Stepwise mutation of a nanobody against a Paenibacillus larvae toxin-like protein

A phenylalanine in a surface loop was the most distinctive residue of the site on the target, a toxin-like protein from Paenibacillus larvae. With a valine, a leucine and a tyrosine, it formed a hydrophobic patch bordered by charged residues. All structures and effects on binding described here were computed by a prediction model, and none was measured.

Target sequence: MGEKLGSLTIEKGQGPDSENVLSISEFGGICQEWIKVLPETNYKVELSVKQDADDGSEVTIASKNGKELGKLAIKEKESNGEFKTYTFHFHSGQNTEVGLYFVYLASSGTKHPMNVTNFKITRR

Starting nanobody: QVQLVESGGGLVQAGGSLRLSCAASGSTFTFDYMGWYRQAPGKERELVAAINPPDGTTYYADSVKGRFTISRDNAKNTVYLQMNSLKPEDTAVYYCAALSYQTIKSYWGQGTQVTVSS

Here is the predicted structure of the unmutated complex.
């Protein structure tokens, strides 16, 4: 992931165990590099998220042509200022590369960013 | 060169209505999210409303739910914000924003002023 991609920054040492976090504010951020995957394979995505969004946020795995393969929607104020671990799954289909996208639709914008750390993608 | 152009702002009395438009030009692709942010003097920019054009899902800030409606004209690559029952607290510069998975970028307009007098 890049350091600054629109509304994206890296915040050093801000994670639950002082790890670096990806901070997303205002509308969202995206990964600049394609993730290599095996075709016709199921994957688990795991990440830790801290946010205080009113409306929610989304984490999406999509194909190169923009087709959604899997999505995590956080629609409640569940983080309440603490990191929580989330998982979701996708099937790669015929794809050998996928993109990782974050959408952040919080009413308070930059004051309460979506912080993401401990991202893992594993074959099932 | 992608350009988002807002229009429809102006001065209106409390209780009144305005309709904002945001036209996208210069793109050979469609957007995966489009929406509106606003910023009042001395405050941080905040989300007002957003739409996901492929599935039509809408998102609204709590402060505008029931009063504002976002919509999109896919053929014109344009989004609209219908603002009803306006309050002085809605006074702000309103910015159009868009996100594209294909270009891996977000885009912002220059803003349009909305002023609600009591």
């Amino acid at each position: 992931m890049g350091e600054k991609l629109g509304s994206l920054t890296i915040e050093k040492g801000q994670g639950p165990d002082s790890e670096n976090v990806l901070s997303i504010s205002e509308f969202g951020g995206i990964c600049q590099e394609w993730i290599k995957v095996l075709p016709e394979t199921n994957y688990k995505v795991e990440l830790s998220v801290k946010q205080d969004a009113d409306d929610g946020s989304e984490v999406t795995i999509a194909s190169k042509n923009g087709k959604e393969l899997g999505k995590l929607a956080i629609k409640e104020k569940e983080s309440n200022g603490e990191f929580k671990t989330y998982t979701f799954h996708f099937h790669s289909g015929q794809n050998t590369e996928v993109g990782l996208y974050f959408v952040y639709l919080a009413s308070s914008g930059t004051k309460h960013p979506m912080n993401v750390t401990n991202f893992k993608i594993t074959r099932r | 060169q992608v350009q988002l152009v807002e229009s429809g702002g102006g001065l209106v009395q409390a209780g009144g209505s305005l309709r904002l438009s945001c036209a996208a030009s210069g793109s050979t692709f469609t957007f995966d999210y489009m929406g509106w942010y606003r910023q009042a003097p001395g405050k941080e920019r905040e989300l007002v409303a957003a739409i996901n054009p492929p599935d039509g899902t809408t998102y609204y800030a709590d402060s505008v739910k029931g009063r504002f409606t976002i919509s999109r004209d896919n053929a014109k690559n344009t989004v609209y914000l219908q603002m009803n029952s306006l309050k002085p607290e809605d006074t702000a510069v309103y910015y159009c924003a868009a996100l594209s998975y294909q270009t891996i970028k977000s885009y912002w307009g220059q803003g349009t002023q909305v002023t609600v007098s009591s």

Residues were numbered sequentially along each chain, without an antibody numbering scheme. At the start, binder Tyr33, Tyr37, Ala97, Leu99 and Trp108 surrounded target Phe27. Each step mutated the best nanobody so far, called the parent.

Step 1 introduced Y33L+Y101E. Binder Tyr33, in CDR1, had packed against target Phe27 and Val103 and hydrogen-bonded to Glu58, while binder Tyr101, in CDR3, had rested on the target's own Tyr101. The variant was predicted to bind more weakly. It had no reliable pose, possibly because two rings had been removed from the hydrophobic patch and one replaced by a charge.

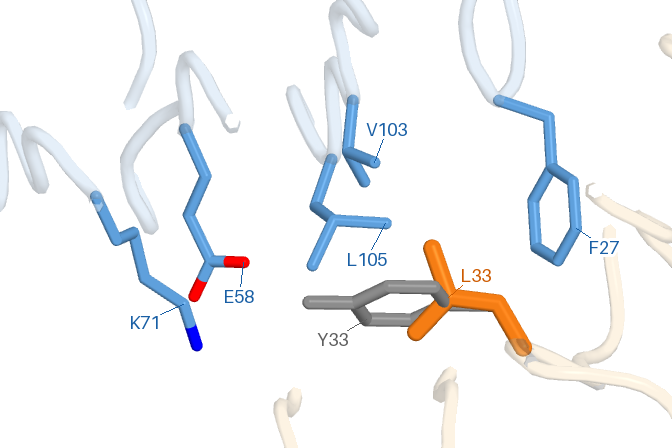
Y33L overlaid on the parent's pose, with the old side chain gray, the new one orange, and target residues including Phe27, Glu58 and Val103 blue. Only one of the repeated predictions is pictured each time, with dashes for its possible hydrogen bonds; some don't hold up in repeat predictions, and the text doesn't count them.

Step 2 combined G35D+S100M+Y101F. Binder Gly35 had made no steady contact, Ser100 had grazed target Ile30, and binder Tyr101 had met its target namesake. The combination was predicted to be damaging. No dependable complex emerged; position 35 usually faces tightly packed neighbors in a nanobody, so aspartate may have fitted poorly.

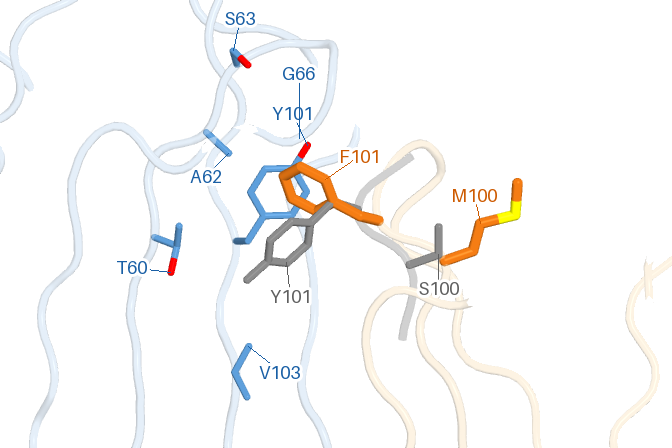
Y101F and S100M on the parent's pose, near target Thr60, Tyr101 and Val103.

Step 3 altered CDR3 with Y101T+I104L+S106R. Binder Tyr101 and Ile104 had touched target Tyr101 and Ile30, respectively, and binder Ser106 had lacked a regular partner. This nanobody was predicted to bind more weakly. Its placement was uncertain, leaving the loss of the ring at 101 as only a plausible cause.

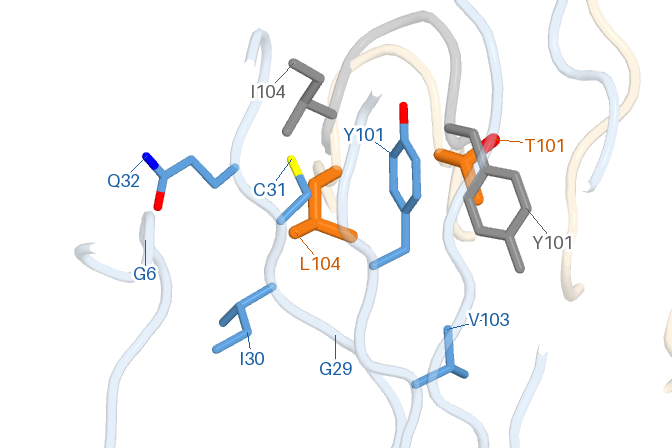
Y101T and I104L with target Ile30, Cys31 and Tyr101.

Step 4 made Y59F+L99G+S100G. Binder Tyr59, in CDR2, had hydrogen-bonded to target Glu58 and leaned on Leu105; binder Leu99 had covered target Phe27 and Val103, with binder Ser100 just reaching target Ile30. These mutations were predicted to be damaging. The pose was unresolved, perhaps because a hydrogen-bond donor and a hydrophobic side chain were lost while two glycines loosened CDR3.

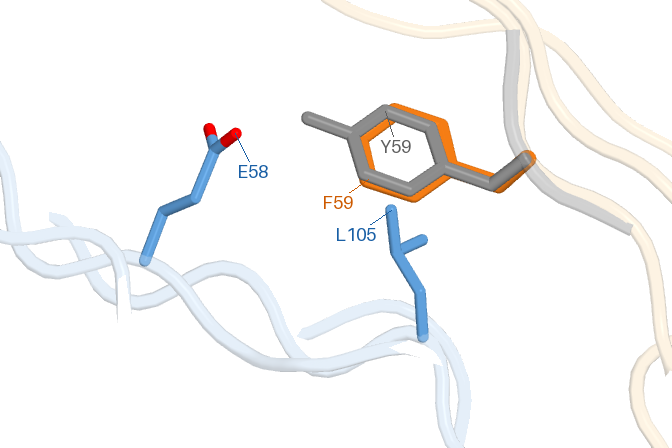
Y59F on the parent's pose, beside target Glu58 and Leu105.

In step 5, Y33F+G35S+Y59H+S100T replaced both binder tyrosines that bonded to target Glu58, along with two residues that had little or no contact. The result was predicted to bind more weakly. No trustworthy contacts remained to examine, though changing both partners of the carboxylate at once may have been costly.

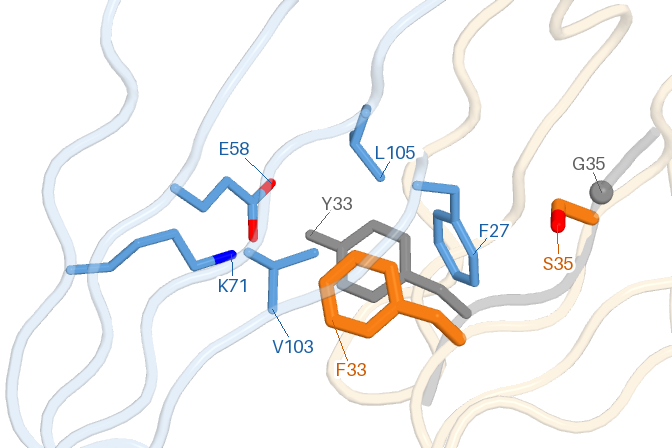
Y33F and G35S with target Phe27, Glu58 and Val103.

Step 6 tested Y101F+Q102E+K105R. Of these CDR3 residues, only Tyr101 had engaged the target steadily, against target Tyr101. The set was predicted to be tolerated, with essentially no change, and the parent was retained. Binder Phe101 lay against target Thr60, Tyr101 and Val103, suggesting that the ring sufficed without its hydroxyl. Binder Glu102 and Arg105 only brushed target Asn65 and Leu5, respectively.

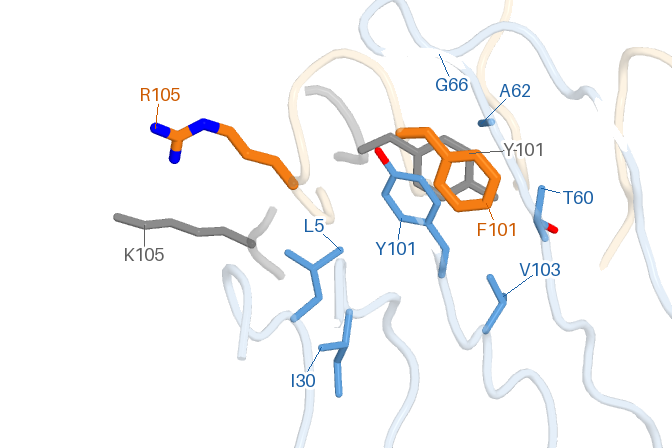
Y101F and K105R with target Leu5, Thr60, Tyr101 and Val103.

Step 7 brought together Y33F+G35D+A98G. Binder Tyr33 had spanned the hydrophobic patch and target Glu58, binder Gly35 had no steady partner, and Ala98 had skimmed target Phe27. The model predicted that the variant would bind more weakly. It could not be placed reliably, and a poorly accommodated charge at 35 was again a possible reason.

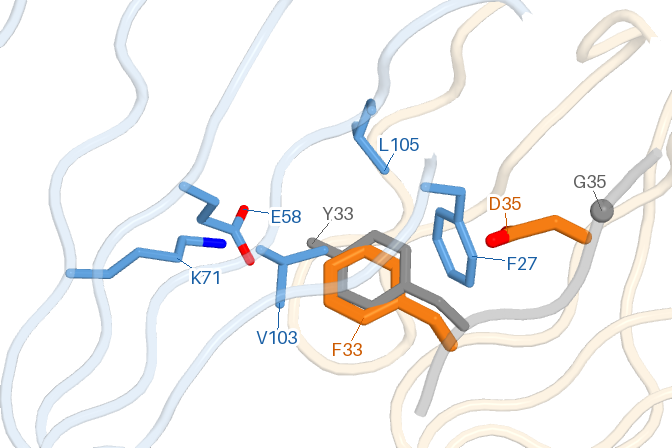
Y33F and G35D with target Phe27, Glu58 and Leu105.

Step 8, G35D+Y59S, changed the same glycine and the CDR2 tyrosine that touched target Glu58 and Leu105. The pair was predicted to be damaging. No clear pose was found. Serine was probably too short to do the tyrosine's work, but its effect could not be separated from that of the aspartate.

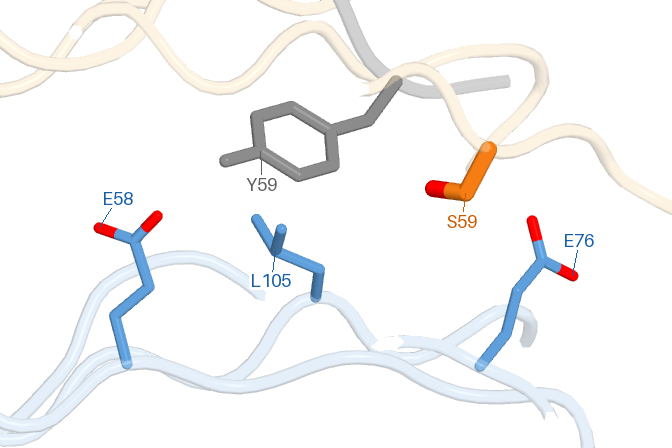
Y59S with target Glu58, Glu76 and Leu105.

Step 9 placed arginines in CDR1 and CDR3 through T30R+K105R+S106R, at positions that had made no steady contact. The variant was predicted to bind more tightly and became the parent. Binder Arg30 hydrogen-bonded to the backbone of target Gly66. Binder Arg105 lay along target Gly2, Glu3 and Lys4, bonding to the Gly2 backbone. Binder Arg106 formed salt bridges with target Glu3 and Glu26, paired its backbone with that of Glu3, and bonded to the backbone of Phe27.

Long, positive side chains probably suited this acidic rim with its available backbone groups. Both CDR3 arginines had appeared separately in earlier sets without benefit, however, so no single mutation could be credited.

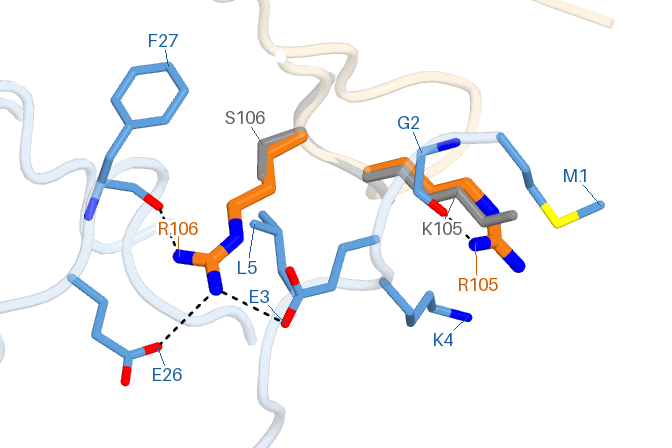
S106R and K105R, with the earlier binder overlaid on the new pose, near target Gly2, Glu3, Glu26 and Phe27.

Step 10 applied T58Y+Y59V+Y107L. Binder Thr58 had bonded through its backbone to target Lys75; binder Tyr59 had contacted target Gly56, Glu58, Lys75 and Leu105; and binder Tyr107 had covered target Met1 and Gly2. The mutant was predicted to bind far more weakly. It lacked a credible pose, perhaps because smaller aliphatic side chains could replace neither the broad rings nor the hydrogen bond to target Glu58.

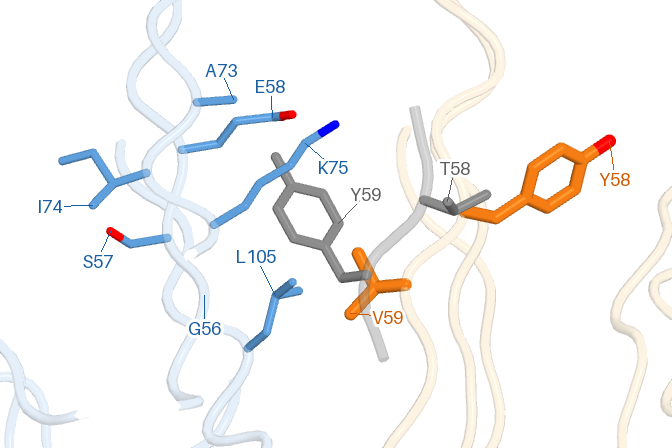
Y59V and T58Y with target Gly56, Glu58, Lys75 and Leu105.

Step 11 consisted of T57G+Q102N. Binder Thr57 had lightly touched target Glu58, Lys71 and Lys75, and binder Gln102 had grazed target Asn65 and Gly66. The changes were predicted to be severely damaging. The pose became uncertain, and such slight contacts did not explain so large a loss.

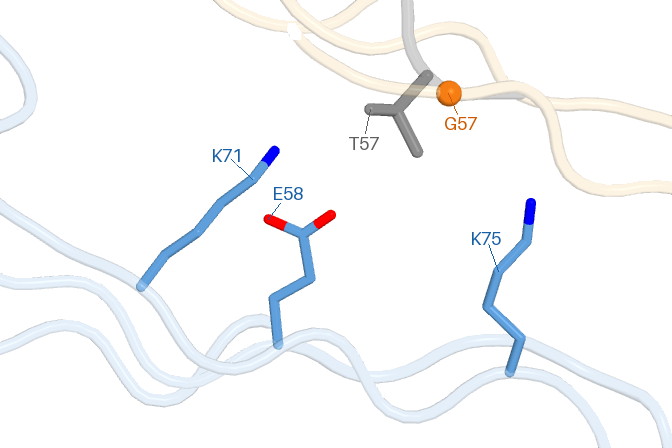
T57G on the parent's pose, near target Glu58, Lys71 and Lys75.

Step 12 introduced Y33R+D55E+T58S+L99I. Binder Tyr33 had contacted target Glu58, Val103 and Leu105, and binder Leu99 had met target Leu5, Gly28 and Val103. In CDR2, Asp55 had formed a salt bridge with target Lys71, close to Glu68, and binder Thr58 had bonded to target Lys75. This design was predicted to bind much more weakly. No convincing complex resulted; a charge at 33 and altered branching at 99 may have disturbed the packing around target Val103.

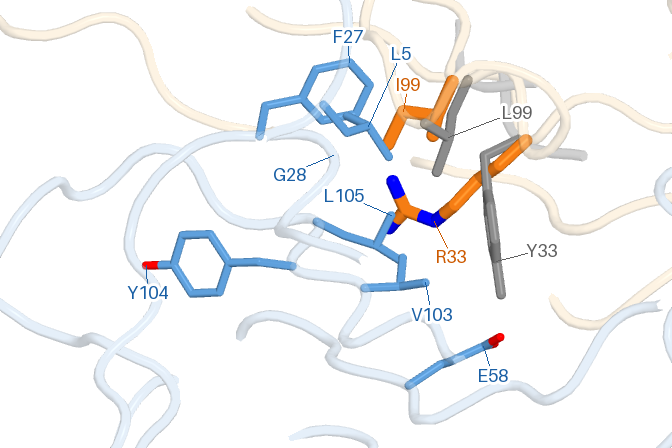
Y33R and L99I on the parent's pose, near target Phe27, Glu58 and Val103.

Step 13 made T58L+Y59F+I104V+R106M. Binder Thr58 and Tyr59 had bonded to target Lys75 and Glu58, respectively. Binder Ile104 had touched target Lys4, Leu5 and Glu33, and binder Arg106 had paired with target Glu3 and Glu26. Together the mutations were predicted to be highly damaging. The binding mode was undefined, plausibly because methionine could not form the salt bridges and phenylalanine lacked the bonding hydroxyl.

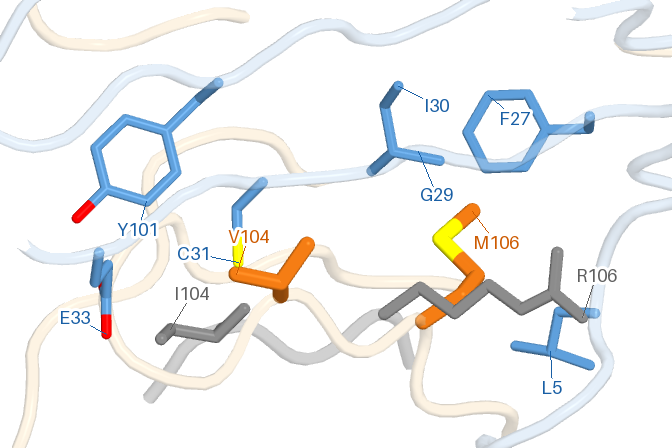
R106M and I104V with target Leu5, Phe27 and Glu33.

Step 14 combined Y33F+Y101F+Q102E+I104Q. Binder Tyr33 and Tyr101 had flanked target Val103 and hydrogen-bonded to target Glu58 and Thr60, respectively. Binder Gln102 had only marginal contacts, while Ile104 had paired its backbone with target Leu5. The variant was predicted to bind far more tightly, and all its mutations were carried forward.

Binder Phe33 kept its packing against target Glu58, Val103 and Leu105, and binder Phe101 settled among target Leu5, Gly29, Cys31, Tyr101 and Val103. Binder Gln104 preserved the backbone pairing and touched target Cys31, whereas binder Glu102 had no steady partner. Target Glu58 gained a hydrogen bond from binder Asn52. Rings without hydroxyls may have been easier to bury, although the individual contributions were not isolated.

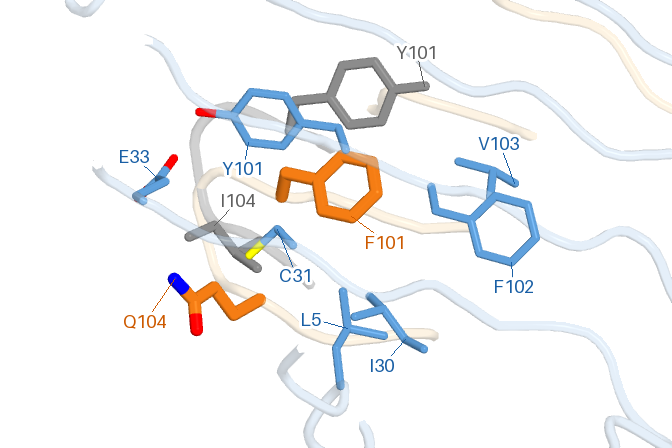
Y101F and I104Q with target Leu5, Cys31, Tyr101 and Val103.

Step 15 tested F33I+Y59L+F101D+R106V. Binder Phe33 and Tyr59 had both contacted target Glu58 and Leu105, binder Phe101 had occupied the hydrophobic patch, and Arg106 had engaged target Glu3 and Glu26. The nanobody was predicted to bind much more weakly. It found no reliable position, probably reflecting the combined loss of aromatic surface and charge pairing.

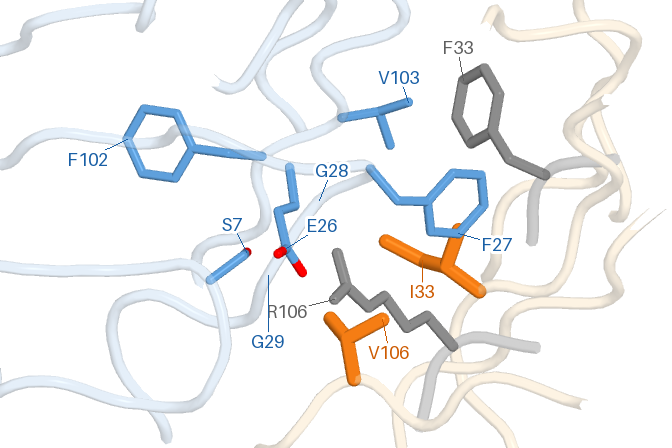
R106V and F33I with target Glu26, Phe27 and Val103.

Step 16 changed CDR1 with F29V+D32N, where neither residue had touched the target steadily. The pair was predicted to be advantageous and entered the parent. Binder Val29 still made no steady contact, but Asn32 hydrogen-bonded to target Glu68 and the Gly66 backbone. Binder Arg30 now bonded to the backbone of target Asn65 and lay against Gly66 and Lys67, while binder Asn52 lost its bond to target Glu58. Exchanging a negative charge for a hydrogen-bond donor near target Glu68 was the likely benefit, though F29V may also have adjusted the loop.

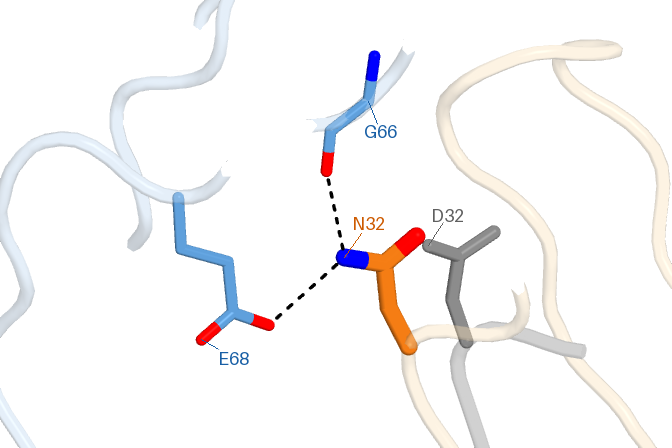
D32N with target Gly66 and Glu68.

Step 17 applied A50V+A97D+A98V+Q104N. Binder Ala50 had rested on target Leu105, and binder Ala97 and, faintly, Ala98 on target Phe27. Binder Gln104 had by now hydrogen-bonded to target Lys4, Leu5 and Tyr101 and packed against Trp34. The set was predicted to be severely damaging. With no dependable pose, possible causes included crowding by the valines, a charge beside target Phe27, and the shorter reach of asparagine.

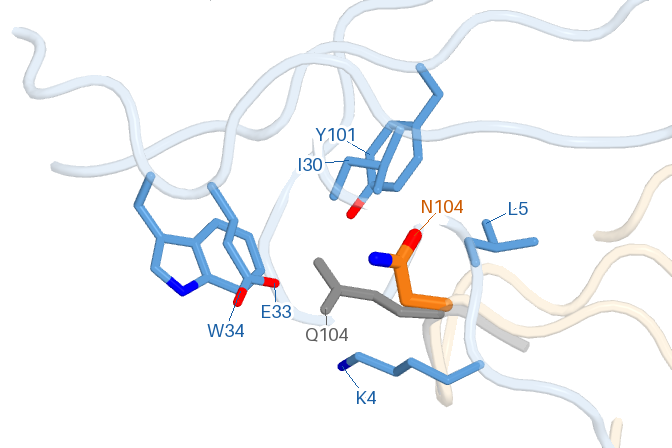
Q104N on the parent's pose, near target Lys4, Leu5, Trp34 and Tyr101.

Step 18 introduced R30Y+L99F+F101I+Y107H. Binder Arg30 had followed the target loop from Asn65 to Lys67, binder Leu99 and Phe101 had packed around target Val103, and binder Tyr107 had covered target Met1 and Gly2. The variant was predicted to bind far more weakly. Its pose was unresolved; adding bulk at 99 while removing the flat ring at 101 may have spoiled the fit.

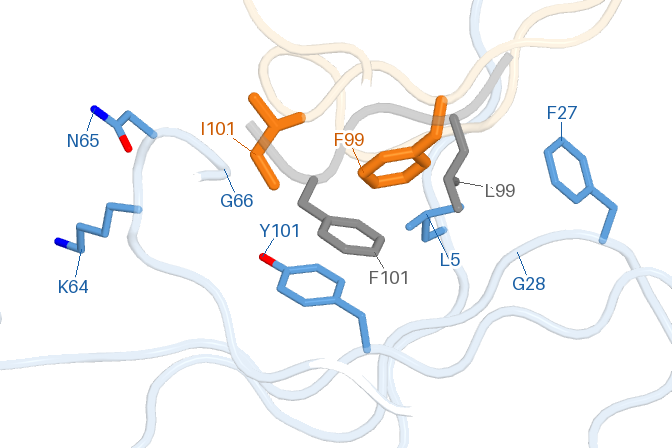
F101I and L99F on the parent's pose, near target Leu5, Phe27 and Tyr101.

The best design was therefore that of step 16, carrying F29V+T30R+D32N+Y33F+Y101F+Q102E+I104Q+K105R+S106R. It was predicted to bind far more tightly than the starting nanobody, with a confidently modelled interface.

Final nanobody: QVQLVESGGGLVQAGGSLRLSCAASGSTVRFNFMGWYRQAPGKERELVAAINPPDGTTYYADSVKGRFTISRDNAKNTVYLQMNSLKPEDTAVYYCAALSFETQRRYWGQGTQVTVSS

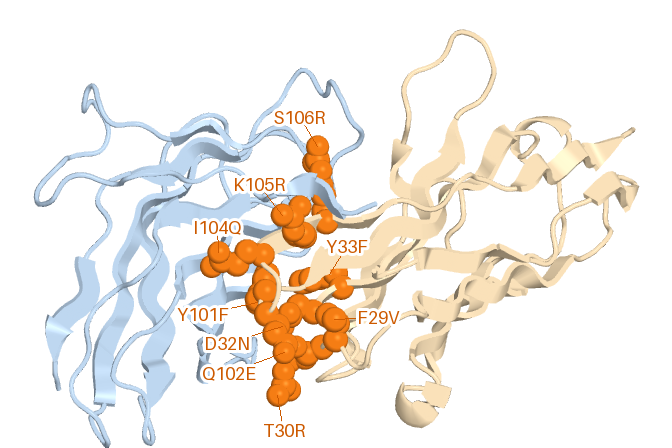
The final complex, with the target pale blue, the binder pale orange, and side chains that differ from the start as orange spheres.

Overall, the predictions favored a hydrophobic center over target Phe27, Tyr101, Val103 and Leu105. The binder supplied it with phenylalanines at 33 and 101, leucine at 99 and small alanines at 50 and 97, supported by framework Tyr37, Leu47 and Trp108. Binder Tyr59 offered both a ring and a hydroxyl for target Glu58, and every set that replaced it fared worse. At the rim, the predictions favored positive charges and hydrogen-bond donors: binder Arg30 and Asn32 against the target loop from Asn65 to Glu68, and binder Gln104, Arg105 and Arg106 along the target's N-terminal strand, with Arg106 bridging target Glu3 and Glu26.

The predictions disfavored sets that put charges into the hydrophobic center, removed the rings at binder positions 33, 101 or 107, enlarged binder Gly35, or replaced binder Leu99 or Arg106. Because mutations always came in groups, these preferences were better supported as a pattern than as rules for single residues.